The starting design is a 66-residue minibinder that lays two helices and a loop against a DUF1801 domain-containing protein from Archaea.

Target sequence: MAHEKMLYLWSLLVEQVKENSPRLRVKRDEVGDFRLTRKDGRSFCNVVAFRSHVSVFVLPSAYLPDLIPATLLARKSGVVTFKFGDEDDPLLPMVGEMIGRCYAARDLY

Starting binder sequence: NFNAGNSTKEGGRLKITVEEAKEVRTAVRAKIADIIRKGDDSPAAMKRLRKLKELLAMLDTGLAAQ

A model of the two together, with the target as the first chain:
């Protein structure tokens, strides 16, 4: 099992999220589990590694679905969830785009 | 105030034991050594090397707390 591949992918996604959401509260920052909230404690984004994928949970995307880049719909796996399996996925930067949009609208959900 | 709309499945998360973390650390060190041995200094390889070193540092910190 290539746990290191999932943790590497996780680290790339965390970088995309951090770069595009500069002033949020870090609720958890553990190997394989990164969680951000608004200052009021409401969830914003979690990046969590699993054995065969990494999931990005984006609560504002459920309330403001127009903020989801159309290309990322191919990775949507649940109401708040986007799933990634490959560190070479060309859609990883689109997570940064979505997070930036959600960050700008962070008070609207 | 509960987070019903923010519920996530907690089963199947990558939960690593101390022994699994040591195995991952060894694998990460091997990947770092492989990049260095091959002499790949492309921008993509240098970024990968940086991220692997960052991951290694997180693993070392977590294992040292054991």
């Amino acid at each position: 099992m290539a746990h290191e591949k999932m943790l590497y992918l996780w680290s790339l996604l965390v970088e995309q999220v951090k770069e595009n959401s500069p002033r949020l509260r870090v609720k958890r920052d553990e190997v394989g589990d990164f969680r951000l909230t608004r200052k009021d404690g409401r969830s914003f984004c979690n990046v969590v590694a699993f054995r065969s994928h990494v999931s990005v949970f984006v609560l504002p995307s459920a309330y403001l679905p127009d903020l989801i880049p159309a290309t990322l719909l191919a990775r949507k796996s649940g109401v708040v969830t986007f799933k990634f399996g490959d560190e070479d996925d060309p859609l990883l930067p689109m997570v940064g785009e979505m997070i930036g949009r959600c960050y700008a609208a962070r008070d609207l959900y | 105030n509960f987070n019903a709309g923010n519920s996530t499945k907690e089963g199947g998360r990558l939960k690593i034991t101390v022994e699994e973390a040591k195995e991952v650390r060894t694998a990460v060190r091997a990947k770092i050594a492989d990049i260095i041995r091959k002499g790949d200094d492309s921008p993509a390889a240098m970024k990968r090397l940086r991220k692997l070193k960052e991951l290694l540092a997180m693993l070392d910190t977590g294992l040292a707390a054991q």

Every structure and every effect on binding described here is computed, not measured.

The binder's first helix rests on target H3 and E4, and its second follows the target helix from L7 to E15. In the binder's loop, L14 nestles among target H3, L7, A49, F50 and R51, and its backbone hydrogen-bonds to that of A49. Each mutant is made from the incumbent, the best design so far.

According to the structural model, I36E+K51L greatly increases binding, and this mutant becomes the incumbent. In the second helix, K51 lies against target Y8, S11 and L12 and pairs with E15. Leucine gives up that salt bridge and packs against Y8, L12 and E15, a partly nonpolar patch that plausibly prefers an uncharged partner. Binder position 36 makes no steady contact in either form, so K51L is the likelier cause, though it is not tested alone.

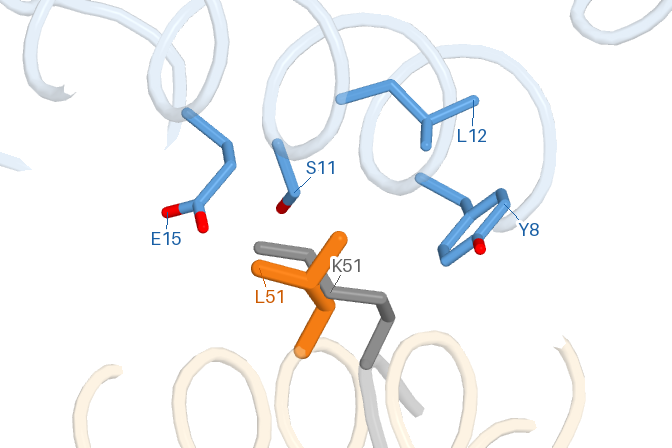
K51L beside target Y8, S11, L12 and E15, with the old side chain gray, the new one orange and target residues blue. Here and below, any dashes link polar atoms that lie close in one sampled model; the discussion ignores those that don't recur across predictions.

The predicted effect of R48M+L59F on binding is strongly detrimental. On the second helix, methionine still touches target Y8 but loses arginine's hydrogen bond to it and the salt bridge to target E87. Binder F59 reaches target L7 as well as V31, and binder K47 gains a salt bridge to target E15. The lost polar bonds may outweigh these gains.

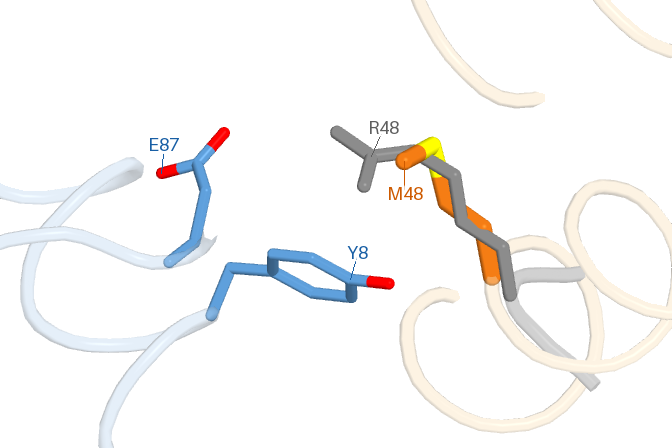
R48M beside target Y8 and E87.

K47Q+M58V is expected to render the binder far less potent at binding the target. Binder K47 only grazes the surface, whereas M58 lies across target W10, E30 and V31, a span that short, branched valine may fail to cover. The mutant cannot be placed reliably, so its contacts are unknown.

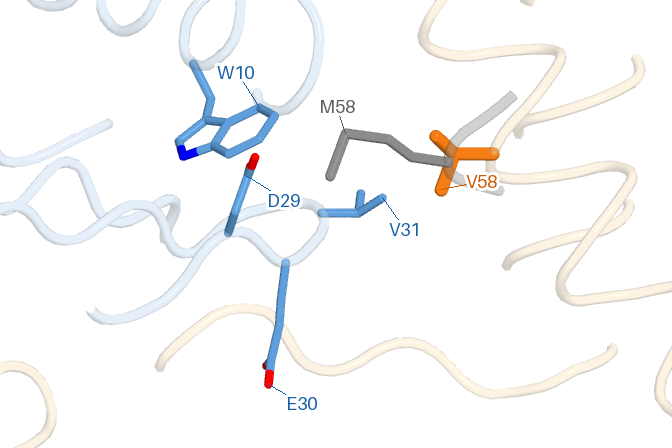
M58V beside target W10, D29, E30 and V31.

In the model, G5I+T8Y leaves binding essentially unaffected, and the incumbent stays. Neither loop position holds a steady contact in the incumbent or the mutant, so the larger side chains apparently find nothing to grip.

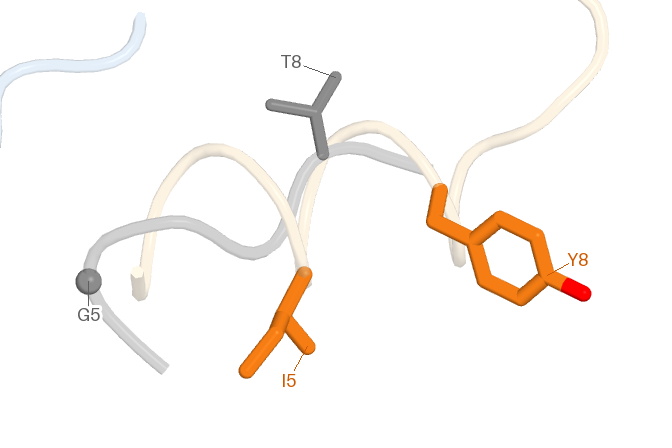
G5I+T8Y, with the old binder laid onto the new pose and no target residue near enough to draw.

The computed effect of R13P+R48K on binding is favorable, and both substitutions are carried forward. Loop residue R13 pairs with target D33 but also sits near the positive target residues R28 and R35. Proline gives up both attraction and repulsion, stays against target F50 and may stiffen the loop. Binder K48 loses the hydrogen bond to target Y8 but keeps the packing there and the E87 salt bridge. Either substitution could account for the gain.

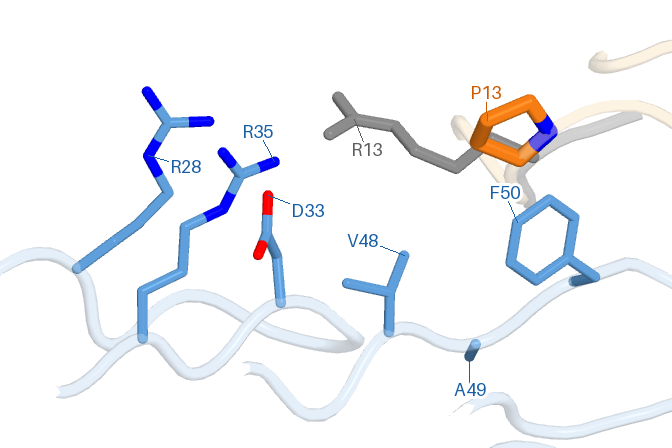
R13P beside target R28, D33, R35, V48 and F50.

N1F+A27L renders the binder neither more nor less potent in the prediction, and is not kept. In the first helix, leucine meets target E4 just as alanine does. Binder position 1 remains free, although neighboring F2 settles on target V31.

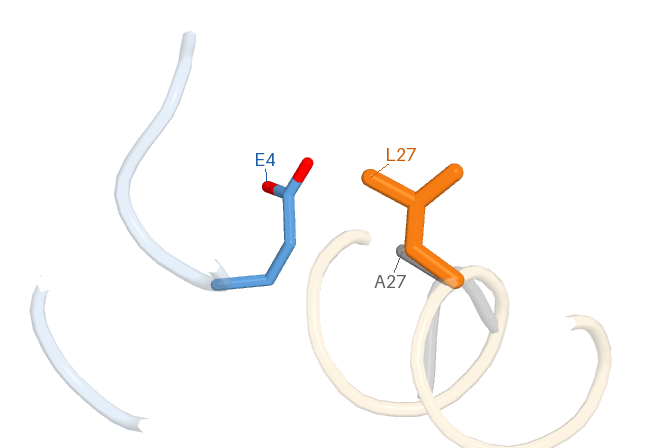
A27L beside target E4.

According to the model, T8Y+L52F decreases binding. The loop tyrosine now reaches target N46 and F57, and binder F52 touches target Y8 as leucine does. However, binder V24 loses target L7 and binder L51 loses target E15, which suggests that the added bulk disturbs the seating of both helices.

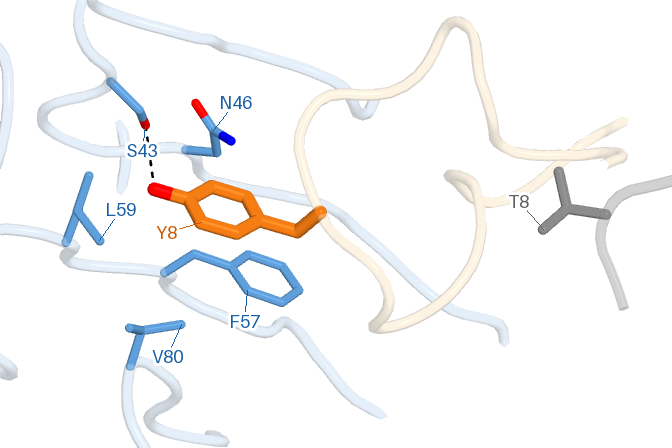
T8Y near target N46 and F57, with the old binder laid onto the new pose.

The effect of E23Q+L51E on modelled binding is severely detrimental. In the incumbent, E23 hydrogen-bonds to the backbone of target M1, and L51 covers target Y8, S11, L12 and E15. No dependable pose emerges for the mutant, but a carboxylate would probably be ill suited to a partly nonpolar patch bordered by the negative E15.

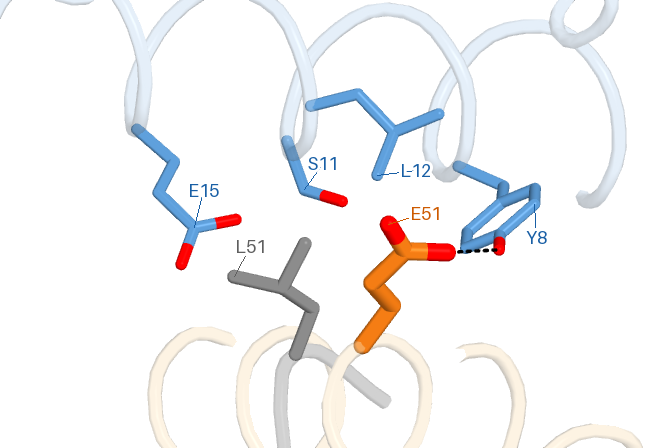
L51E beside target Y8, S11, L12 and E15.

P13A+K48R is predicted to make the binder less potent. Binder R48 keeps lysine's contacts with target Y8 and E87, but alanine only skims target V48, A49 and F50, and the pose shifts. The loss of proline's packing against F50, or of its rigidity, is a reasonable explanation.

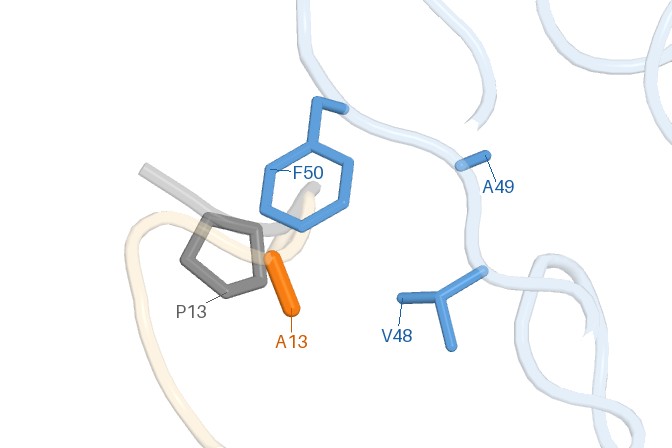
P13A beside target V48, A49 and F50.

The model has E23F+V24L decreasing binding sharply. Phenylalanine cannot make glutamate's hydrogen bond to the target M1 backbone, and leucine finds only valine's partners, target H3, E4 and L7. Binder E20 and A27 also lose their packing on H3 and E4, as though the larger residues prop the first helix away.

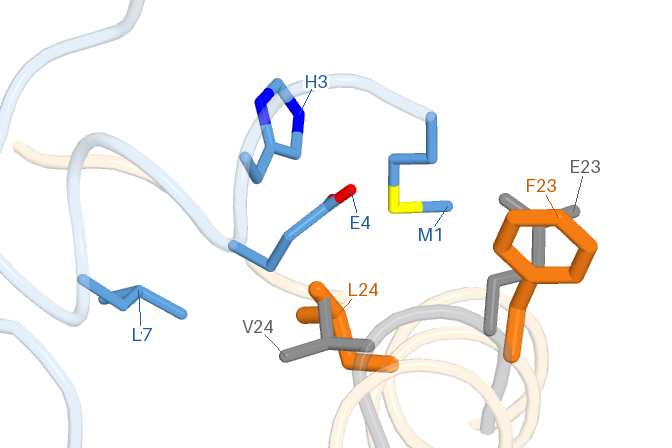
E23F+V24L beside target M1, H3, E4 and L7.

The expected effect of P13K+K48T on binding is detrimental. Lysine restores the loop's salt bridge to target D33, along with the nearness to like charges at target R28 and R35. Threonine hydrogen-bonds to target Y8 but cannot form the salt bridge to E87, and binder L51 slips off target Y8 and S11. Both substitutions may contribute.

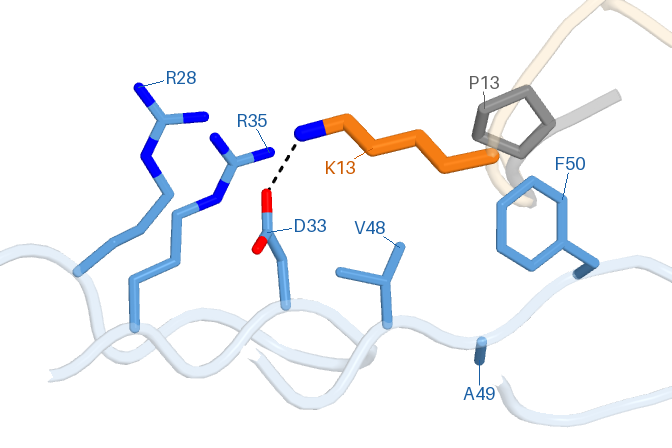
P13K beside target R28, D33, R35 and V48.

I16L+D60E renders the binder more potent in the prediction, giving a new incumbent. In the loop, I16 only brushes target H3 and V31, while leucine, branching farther from the backbone, packs against H3. Binder F2 also gains target V31. Binder position 60 has no lasting contact either way, so a better fit at 16 is the more likely, though unproven, source of the gain.

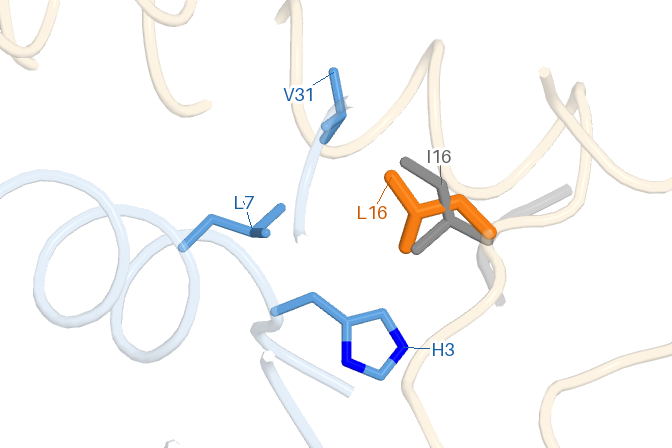
I16L beside target H3, L7 and V31.

According to the model, N1K+K47R leaves binding about the same, and the incumbent stands. Binder position 1 loses a glancing contact with target E30, while R47 turns lysine's light touch into a salt bridge with target E15. That glutamate already pairs with binder R50, which may be why another partner adds little.

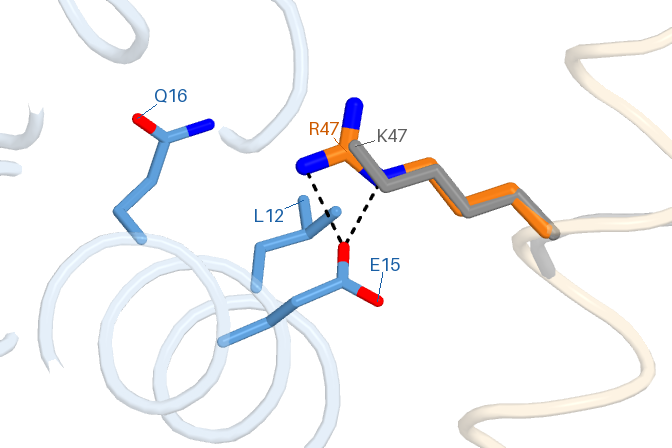
K47R beside target L12, E15 and Q16.

The computed effect of E20M+R50K on binding is neutral, and neither is retained. Methionine stays against target H3 without glutamate's hydrogen bond, and lysine preserves the salt bridge to target E15. Binder T8 loses its hydrogen bond to target R51, and binder L16 its packing on H3. The contacts do not explain why these losses are tolerated.

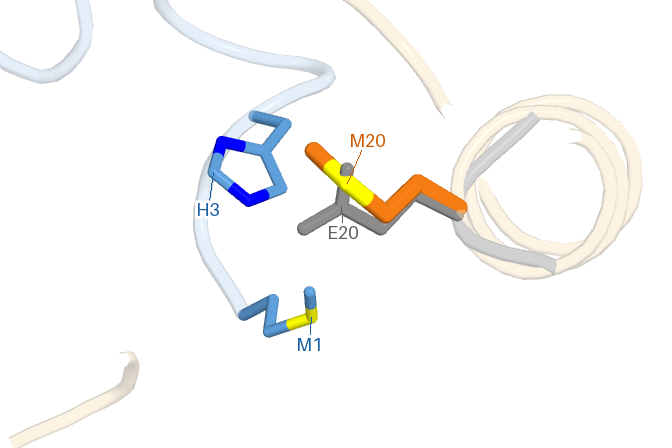
E20M beside target M1 and H3.

T8S+G11N makes the modelled binder neither more nor less potent, so the incumbent is unchanged. Serine keeps the loop's backbone hydrogen bond to target R51 and adds one from its side chain, while asparagine, like glycine, hardly reaches target F50. Competition from water may leave the new bond worth little.

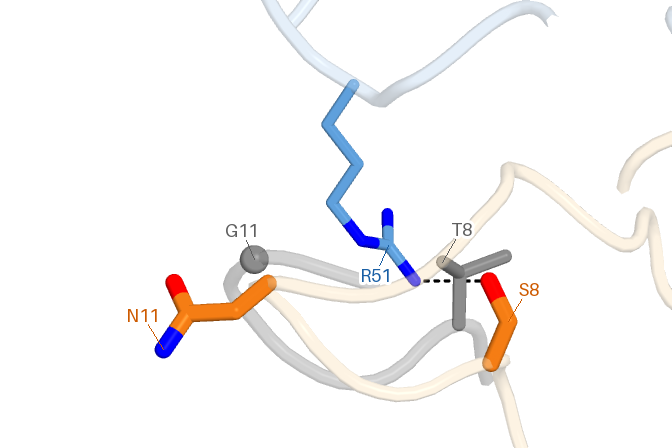
T8S+G11N beside target R51.

In the structural model, L51Y+M58L greatly decreases binding. Tyrosine keeps target Y8, L12 and E15 but loses S11. Binder R50 switches from target E15 to E19, and binder E54 comes close to the like-charged E15. Leucine at 58 holds only target W10, letting go of D29, E30 and V31. Too much bulk at one site and too little reach at the other could both be responsible.

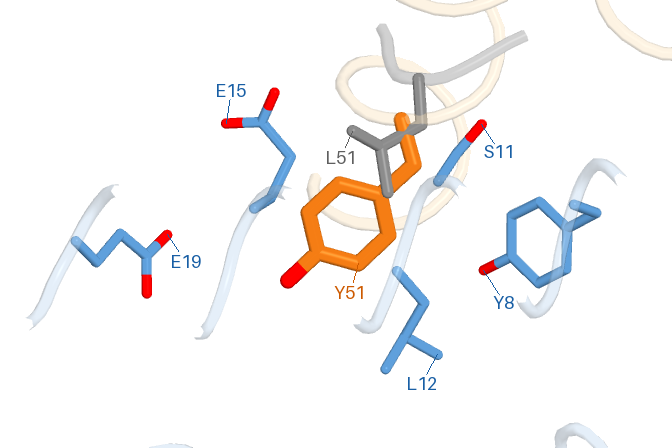
L51Y beside target Y8, S11, L12, E15 and E19.

The best design overall carries R13P+I16L+I36E+R48K+K51L+D60E. It is predicted to bind far better than the starting design, with a confidently modelled interface.

Final binder sequence: NFNAGNSTKEGGPLKLTVEEAKEVRTAVRAKIADIERKGDDSPAAMKKLRLLKELLAMLETGLAAQ

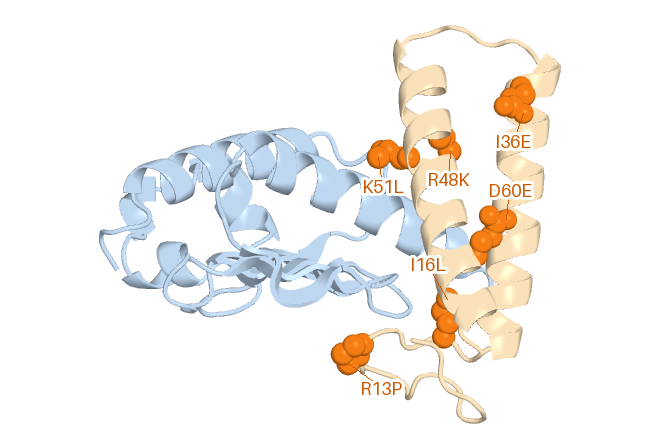
The whole final complex, with the target pale blue, the binder pale orange and side chains that differ from the start as orange spheres.

The predictions favor a second helix with a medium-sized nonpolar residue, leucine, at 51 against target Y8 and L12, and a long, flexible methionine at 58 spanning target W10 and D29 to V31. Positive side chains flank this packing: lysine at 48 for target E87, and arginine or lysine at 50 for target E15. In the binder's loop they favor proline at 13 against target F50 and leucine at 16 near target H3, on either side of L14, whose backbone bond to target A49 is present at both start and finish. The first helix fares well with a hydrogen-bonding glutamate at 23 and a compact valine at 24.

Because the substitutions come in pairs, these preferences are inferences. On that footing, the predictions argue against charge or a large ring at binder position 51, branched replacements at 58, an uncharged residue at 48, positive charge at 13, and added bulk at 23, 24 or 52. Extra polar contacts at the rim bring little predicted benefit.